# A Minibinder for a Dienelactone Hydrolase Domain-Containing Protein

A tryptophan in a loop is the most distinctive feature of the site studied here: a broad aromatic surface with an aspartate just before it and a leucine just after. The target is a dienelactone hydrolase domain-containing protein from Lawsonella, and the binder is a small protein of 87 residues. Every structure and every outcome below is computed, not measured: a structure prediction model scores each interface, and an effect is the difference between two such scores.

Target sequence: MATKLKKLVSDLSYIGPKRVMRGDLSDAHLEGVVFAPTGRTSVPTVIVIPDWLTPVGAYHELARHLASWGMACVVPKLKNNGLNDAADMTEQVAALVQTLRGVQLGNGTAQLDGDKVALLGHGLGGAVVAETAAKGVPLKAVVAAYPTEASPSPLEYTVRATVPALVITPEFPPLLSVDVSEDFAHSWGASVVMRKVPGCTRMGMTGNSLLERFGLSETNDKKPLRAQTALMTGYLWYQLTGEKDFKGFAALDSDIAGTEVVLTEQQENDDAAPKRSKRPFARLVR

Starting design: SSDQEEAKKMAEDFAKELEEAKKKDPSRSEVWEMARKFLEEFKEKFKDNPSLRAYVNLGRTGVVIVLIDEDDEEFGLAIIVDVFKDN

The two are predicted to dock like this:
């Protein structure tokens, strides 16, 4: 019951029990890394789409974590033109999803289920998530962790999404990027849950941006980072597998330690009293 | 290296272009096009030295320019130019 979800959140904060193999993307003619649980068939896959100036290596700990809990994790090194240009990255991600259908890893020790694919977009990668989902790429769900503005804007695509999303919104507006997380969640065309993780930031999610060379890096304390990891892990597992014990990760009323639900405008309206309410104007228009 | 010094000068000249553009209260679309053009010119100029990479990010008020050399971790440049009003 409530203690079962609390225990899951606690367990998912740490490395899981499954053996993990590491591979690469050379069979897909791409650079990047794959982490996968061994000895499994019908393995769901998470594709992590990196943030601006964030190397693939910054995601290795997260990728290993997801794999230790049963989800293959692919982190591609996407080519880009040096700008916040989501379109070229989206084309590469769409091609990657197609290429990964039916892939076997480790001489068949991990067989991927091409019908169970999710995206996790970090920062700029969140814009790629929106465009990819809007184009009908077959996905089970998406996570947009601190989605930022891009060209084209992700907000041009969010309204057409047909798969569930988790959006992680920052505590404070960043100075070096344009946060779009609230508008992203508000306009998302399908089921969405938005959560804040106090003590976590966009750059602190990995702590290993190329901006670190210039003193522009951030790090998060371990406890908030574990809460963020547990949230994403539990959400992705639920959406990819449908395991009922994990449904709380997609619910608006669940208590997930170290995180806070942020309701969208539509979700606030759905909770509103019947039309007889004396406060119809209390709903704010942006 | 000679290419590294030329890359730095090219980025510094772009930063000056942004400072001049700032005076005309440019739109984000106008600055985006300036950045796209700079990066195309950079790629063409250094096509024989692809380890040199340039990146541009349009933030809320500032434009961030970053240079790296994938073969020389000691080389780098980061410039932030406040271009947009915080409205």
């Amino acid at each position: 019951m409530a203690t079962k979800l609390k225990k899951l959140v606690s367990d998912l904060s740490y490395i899981g029990p499954k053996r993990v193999m590491r591979g690469d993307l050379s069979d897909a003619h791409l650079e990047g890394v794959v982490f996968a649980p061994t000895g499994r068939t019908s393995v769901p896959t998470v594709i992590v789409i990196p943030d601006w100036l964030t190397p693939v290596g910054a995601y290795h700990e997260l990728a290993r974590h997801l794999a230790s809990w049963g989800m293959a994790c692919v982190v591609p090194k996407l080519k880009n033109n040096g700008l916040n240009d989501a379109a070229d990255m989206t084309e590469q991600v769409a091609a990657l999803v197609q290429t990964l259908r039916g892939v076997q890893l480790g001489n068949g020790t991990a067989q991927l289920d091409g019908d169970k694919v999710a995206l996790l977009g970090h920062g700029l990668g969140g814009a790629v998530v929106a465009e990819t989902a809007a184009k009908g790429v077959p996905l089970k769900a998406v996570v947009a962790a601190y989605p930022t503005e891009a060209s084209p804007s992700p907000l041009e695509y969010t309204v057409r999404a047909t798969v569930p999303a988790l959006v992680i919104t920052p505590e404070f507006p960043p100075l070096l990027s344009v946060d779009v997380s609230e508008d992203f969640a508000h306009s998302w065309g399908a089921s969405v849950v938005m959560r804040k993780v106090p003590g976590c930031t966009r750059m602190g999610m990995t702590g290993n941006s190329l901006l670190e060379r210039f003193g522009l890096s951030e790090t998060n304390d371990k406890k908030p980072l574990r809460a963020q990891t547990a949230l994403m892990t539990g959400y992705l597992w639920y959406q990819l597998t449908g395991e009922k014990d994990f449904k709380g990760f997609a619910a608006l009323d669940s208590d997930i330690a170290g995180t806070e639900v942020v309701l969208t405008e539509q979700q606030e309206n759905d909770d509103a009293a019947p039309k007889r309410s004396k406060r119809p104007f209390a709903r704010l228009v942006r | 290296s000679s290419d590294q010094e030329e890359a730095k000068k090219m980025a510094e000249d772009f930063a000056k272009e942004l400072e001049e553009a700032k005076k005309k209260d440019p739109s984000r679309s106008e600055v985006w096009e300036m950045a796209r053009k700079f990066l195309e010119e950079f790629k063409e100029k250094f096509k024989d030295n692809p380890s040199l990479r340039a990146y541009v990010n349009l933030g809320r008020t500032g434009v961030v320019i970053v240079l790296i050399d994938e073969d020389d971790e000691e080389f780098g440049l980061a410039i932030i130019v406040d271009v947009f009003k915080d409205n």

The tryptophan is the target's W52. Around it lie the target's loop N80 to N84, a second loop from P174 to V178, and a helix carrying R213 and F214. The starting design meets them with helix 2 (W32, R36, L39) and three strands (Y55, V56 and N57; V64 and V66; A78). It is the first parent sequence, and each design below is compared with the parent sequence of its moment.

## W32→I + V56→T

What happens when W32, on binder helix 2, becomes isoleucine while V56, on strand 1, becomes threonine? This design comes out behind the parent sequence in the prediction, so neither substitution is kept. W32 had packed against the target's L83, N84, D85 and S151; I32 only grazes L83 and S151. T56 keeps the backbone pairing with G82 and adds a backbone H-bond to W52, but loses V56's packing on L83. The smaller side chain at 32 probably covers too little of the target.

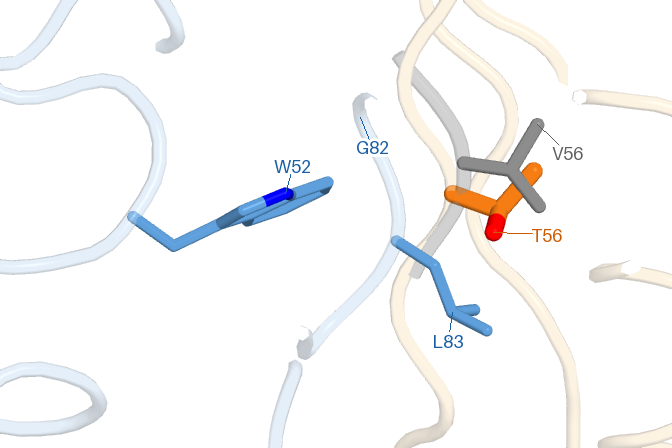
V56→T near the target's W52, G82 and L83, with the old side chain in gray, the new one in orange and the target's residues in blue. In every panel, a dashed line is a polar contact in that particular model; some don't hold up in repeat predictions, and the text doesn't count them.

## L58→M

L58, on strand 1, lightly touches the target's N84 and V178. How does methionine do there? It is predicted to diminish binding, and the parent sequence stands. M58 does gain packing on V178 and backbone pairing with S177 and V178. Yet the whole pose shifts: V56 loses both its backbone pairing with G82 and its packing on L83, while W32 trades D85 for E149 and A150, and R36 gains an H-bond to S151. The likely lesson is that a local gain can be outweighed by what moves elsewhere.

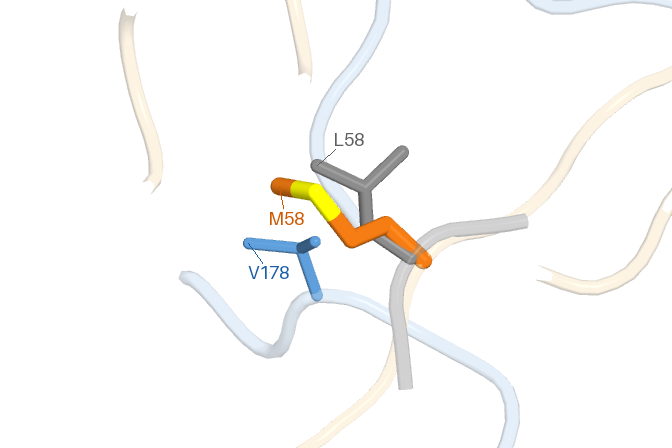
L58→M beside the target's V178, with the old binder laid onto the new pose.

## I68→V + A78→Q

Suppose I68, on strand 2, is trimmed to valine and A78, on strand 3, becomes glutamine. The design falls far behind in the prediction and is dropped. In the parent sequence, A78 packs on the target's F214, and I68 has slight contact with L210 and R213. For the variant, the model finds no placement it trusts, so there are no new contacts to read. A polar amide against aromatic F214 may be part of the trouble, though the two substitutions are not separated.

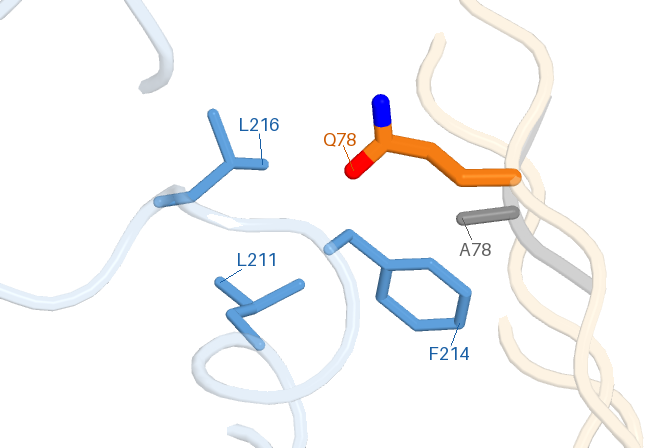
A78→Q near the target's L211, F214 and L216.

## N57→Q + A78→E

What if N57, on strand 1, gains one more carbon as glutamine, and A78 takes on a negative charge as glutamate? Binding is predicted to diminish greatly, and the parent sequence is unchanged. N57 had packed on the target's W52, its side chain H-bonding to the backbone of L176, while A78 lay against F214. Again the model settles on no reliable arrangement. A charged group facing F214's nonpolar ring is a plausible cause, but Q57 could share the blame.

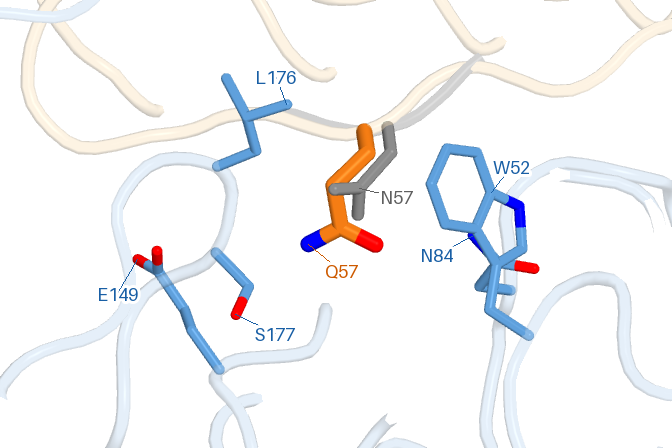
N57→Q near the target's W52, N84, E149, L176 and S177.

## W32→K + L39→K

How does helix 2 fare with two lysines, at W32 and at L39? The pair comes out behind in the prediction, and both positions revert. K32 has only slight contact with the target's A150 and S151, in place of the tryptophan's packing on L83, N84, D85 and S151. K39 does better locally: it still packs on G82 and L83, and its side chain H-bonds to the backbone of N81. I80 also gains packing on L216, while V56 loses L83. The loss of the large aromatic surface at 32 is the likelier weakness.

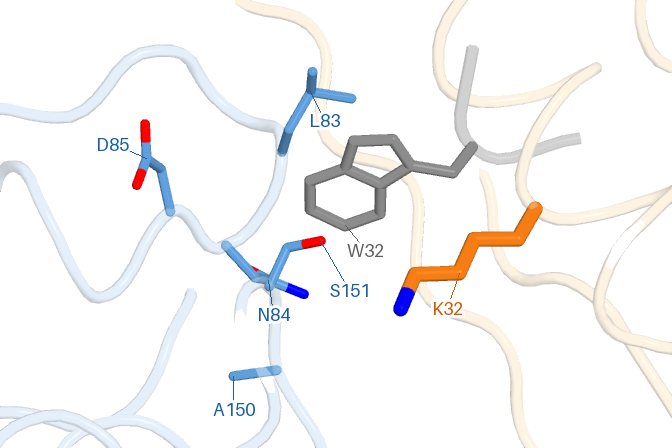
W32→K near the target's L83, N84, D85, A150 and S151.

## R60→Q + E73→K

Two loop residues change here: R60 gives up its charge as glutamine, and E73 reverses its charge as lysine. What follows? The design lands far behind in the prediction and is not carried forward. Both residues had only light contacts, R60 with the target's P174, S177 and V178, and E73 with R213. The variant has no trustworthy pose to inspect. Putting a positive lysine near the positive R213 should cause repulsion, which may contribute.

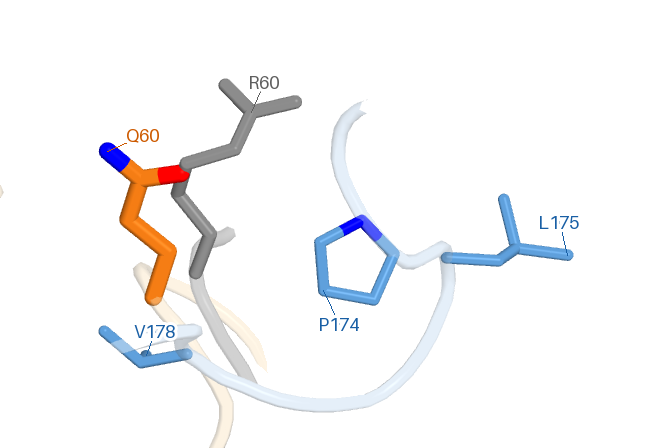
R60→Q near the target's P174, L175 and V178.

## E73→L + A78→V

Now E73 becomes leucine, and A78 grows modestly to valine. Does the parent sequence gain or lose? It loses: the design is predicted to bind less well, and both substitutions are set aside. The backbone at L73 makes an H-bond to the target's R213, V78 still packs on F214, and V64 picks up L176. Against that, W32 loses D85, V56 loses L83 and V66 loses F214. The added bulk may disturb neighboring packing, but the pair cannot be split.

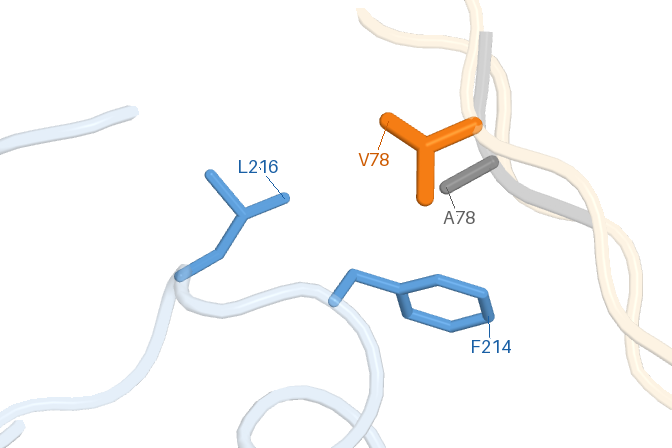
A78→V near the target's F214 and L216.

## Y55→L + G76→Y

What if an aromatic ring leaves strand 1, as Y55 becomes leucine, and another arrives in the loop before strand 3, as G76 becomes tyrosine? The prediction puts this design far behind, and the parent sequence remains. Y55 had packed on the target's W52, L53 and G82; G76 had slight contact with F214. No confident placement emerges for the variant. Leucine cannot offer W52 an aromatic face, and tyrosine is far larger than glycine, so either change could be responsible.

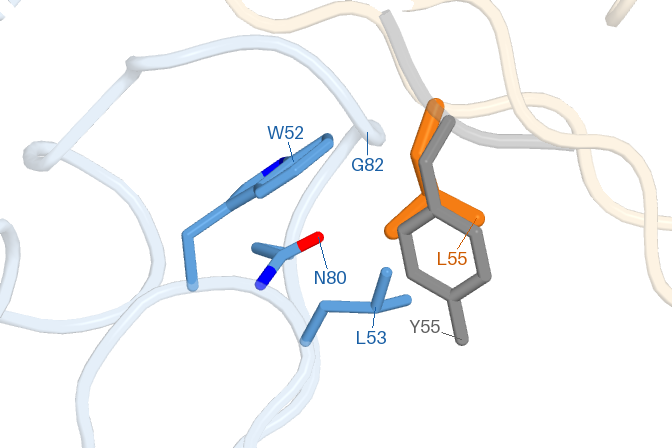
Y55→L near the target's W52, L53, N80 and G82.

## E73→P

How does proline perform alone at loop position 73? It is predicted to boost binding, so E73→P is kept and the parent sequence now carries P73. Glutamate had only light contact with the target's R213; at P73 the binder's backbone makes an H-bond to it. V64 also gains packing on L176. Leucine at 73 showed the same backbone H-bond in a design that came out behind, so that bond cannot be the whole explanation, and the contacts leave the rest open.

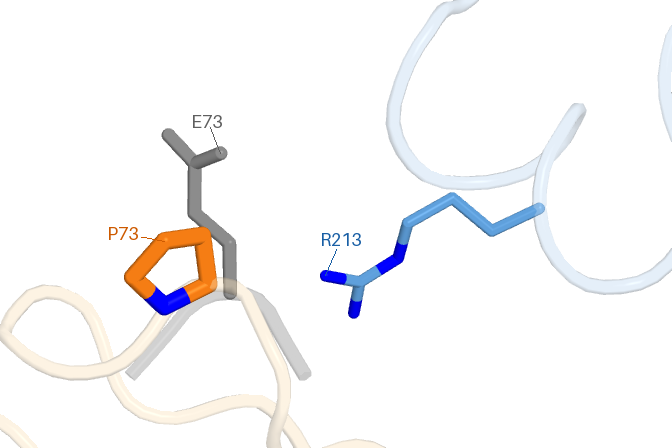
E73→P beside the target's R213.

## A35→D

A35, on helix 2, lightly touches the target's L83. What does aspartate do there? This single substitution comes out far behind in the prediction, and A35 stays. D35 still has only slight contact with L83. Elsewhere, the L58 backbone gains an H-bond to N84 and R60 packs on V178, but Y55 loses its packing on G82. The likeliest reason is that a negative charge is poorly suited to a spot beside a leucine.

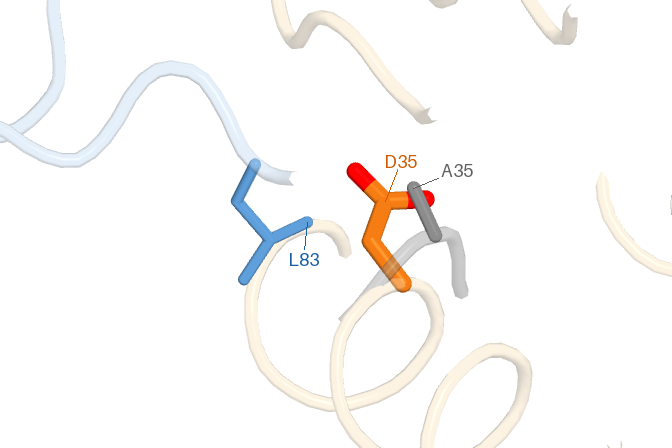
A35→D beside the target's L83.

## L67→F + A78→V

Consider two larger side chains: phenylalanine for L67 on strand 2, and valine for A78 on strand 3. The result is a large predicted loss, and neither is adopted. Little in the contacts accounts for it. Position 67 lightly touches the target's F214 before and after, position 78 packs on F214 before and after, and W32 even gains A150. Crowding from the added bulk is possible, but the contact picture does not show it.

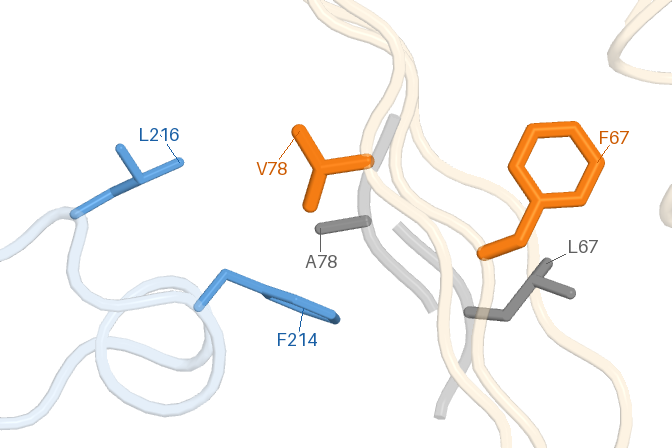
L67→F and A78→V near the target's F214 and L216.

## N57→M + V64→N

Here polarity is exchanged between strands: N57 becomes methionine, and V64 becomes asparagine. Where does that leave the design? Behind the parent sequence in the prediction, so both are discarded. M57 keeps the packing on the target's W52 and N84 and adds S177. N64 replaces valine's packing on L176 with a side-chain H-bond to that residue's backbone. The polar amide may be a poor exchange for valine's nonpolar contact, though M57 is not cleared.

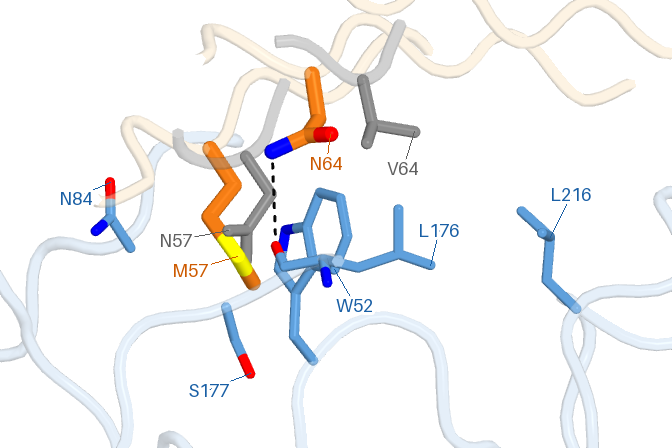
N57→M and V64→N near the target's W52, N84, L176, S177 and L216.

## N57→R + G62→V

What if position 57 takes a long, positive arginine while G62, on strand 2, becomes valine? The design comes out ahead in the prediction, and both are carried forward, joining P73. R57 forms a salt bridge with the target's D51, packs on W52 and S177, and H-bonds to N84, despite lying near the like-charged R202. V62 adds light contact with L175 and L176, where glycine had no steady contact, and R28 gains a salt bridge with E149. Opposite charges at R57 and D51 probably help, but V62's share is unknown.

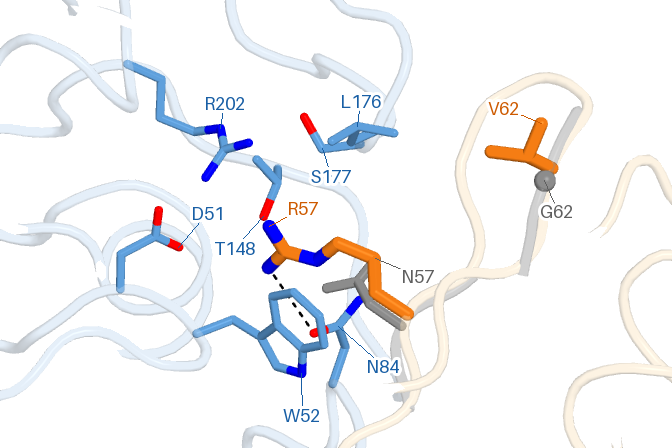
N57→R and G62→V near the target's D51, W52, N84, T148, L176, S177 and R202.

## W32→R + R53→Q

Can charge stand in for the ring at W32, if arginine goes there while R53, on strand 1, becomes glutamine? The prediction shows practically no difference, and the parent sequence is retained. R32 packs on the target's L83 and S151, H-bonds to S151 and forms a salt bridge with D85, but gives up packing on N84 and A150. Q53 loses a light contact with N80. Backbone H-bonds appear from R60 to L175 and from E74 to R213, while R28 loses its salt bridge with E149. Gains and losses seem to cancel.

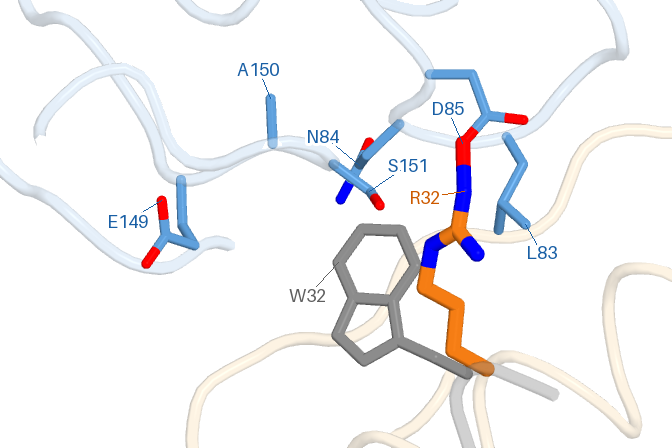
W32→R near the target's L83, N84, D85, E149, A150 and S151, in the design with R53→Q.

## W32→R + D82→I

The same arginine at 32 is now paired with isoleucine for D82, on strand 3. How does this combination compare? It comes out behind in the prediction, and W32 and D82 both stay. R32 again packs on the target's L83 and S151 and forms a salt bridge with D85, but A35 loses its packing on L83. Position 82 has no steady target contact with either residue, so the interface offers no direct reason to fault I82.

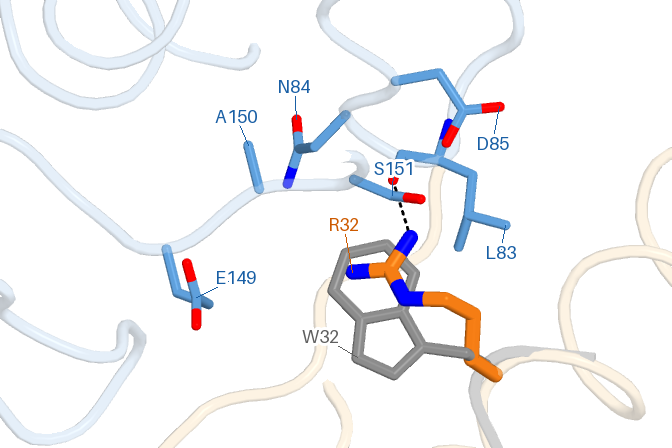
W32→R near the target's L83, N84, D85, E149, A150 and S151, in the design with D82→I.

## R53→Q + R57→N

What happens if strand 1 loses two positive charges, with R53 becoming glutamine and R57 returning to asparagine? The design drops far behind in the prediction, and both arginines are retained. R57 had supplied the salt bridge with the target's D51, packing on W52 and S177, and the H-bond to N84; R53 only grazed N80. The variant has no dependable pose. Since R53→Q was part of a design that broke even, losing R57's charge is the stronger suspect, though not a proven one.

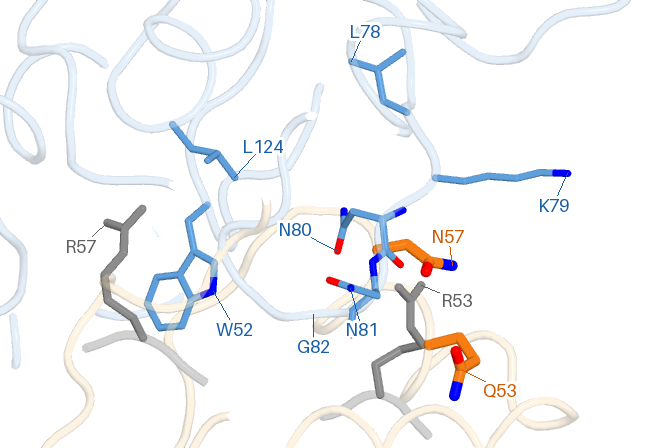
R53→Q and R57→N near the target's W52, L78, K79, N80, N81, G82 and L124, with the variant laid onto the earlier design's pose.

## L39→M + R60→P

Finally, L39 on helix 2 becomes methionine, and R60 in the loop becomes proline. Does the parent sequence improve? Yes, the pair is predicted to boost binding, and both are kept. M39 packs on the target's G82 and L83 just as leucine did. P60 turns light contact into packing on L175, S177 and V178, and R53 gains side-chain H-bonds to N80, including its backbone. A35 loses its packing on L83, and R57 its H-bond to N84. Nonpolar proline probably suits this largely nonpolar loop better than a charged arginine.

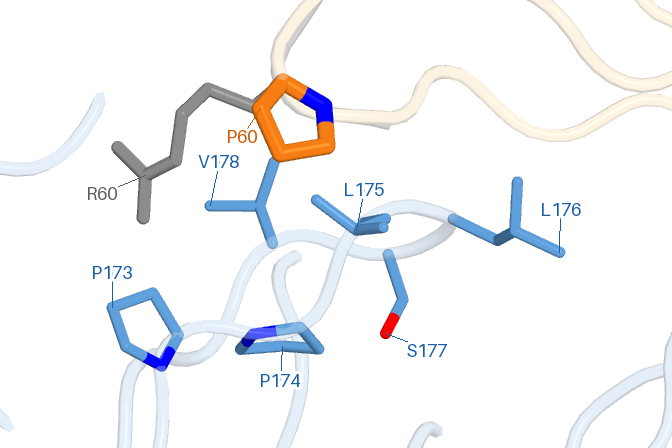
R60→P near the target's P173, P174, L175, L176, S177 and V178.

## What this target wants from a binder

The last parent sequence is the best design overall, predicted to bind far better than the start. It carries L39→M, N57→R, R60→P, G62→V and E73→P.

Best design: SSDQEEAKKMAEDFAKELEEAKKKDPSRSEVWEMARKFMEEFKEKFKDNPSLRAYVRLGPTVVVIVLIDEDDPEFGLAIIVDVFKDN

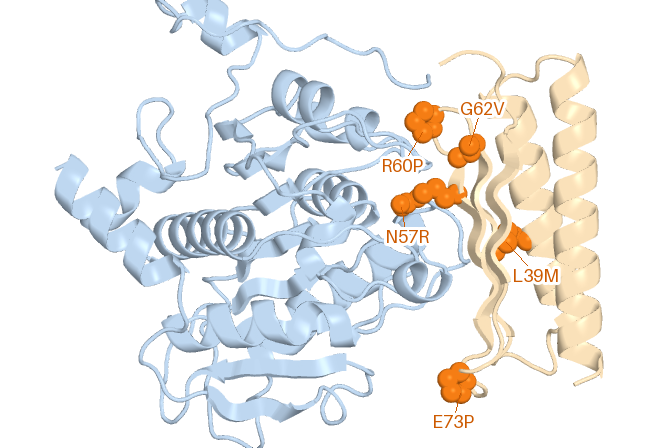
The whole final complex, with the target in pale blue, the binder in pale orange and the side chains that differ from the start as orange spheres.

Around the target's W52, the predictions favor an aromatic residue at Y55 and a long, positive one at 57 that can reach D51. Asparagine, glutamine and methionine at 57 all belong to weaker designs, though always with a partner substitution. Valine at 64 looks preferable to asparagine beside L176, with the same caution.

Against the loop from N80 to N84, helix 2 does best with a broad side chain at W32. Isoleucine and lysine there accompany losses, while arginine at best breaks even. Position 39 accepts leucine or methionine, and A35 should stay small and uncharged, since aspartate alone is costly in the prediction. L58 is also best left in place: methionine, tested alone, disturbs the pose.

Facing the loop from P174 to V178, proline at 60 is favored, although it arrived with M39. Proline at 73, near R213, is the one gain that a single substitution isolates. Lysine and leucine there appear only in weaker pairs.

Beside F214, small, nonpolar A78 is the safest choice: valine, glutamine and glutamate all feature in designs that fall behind, though never alone. The predictions therefore favor keeping polar or charged groups away from F214, matching charge to D51 and E149, and checking that a new local contact does not cost the rest of the interface.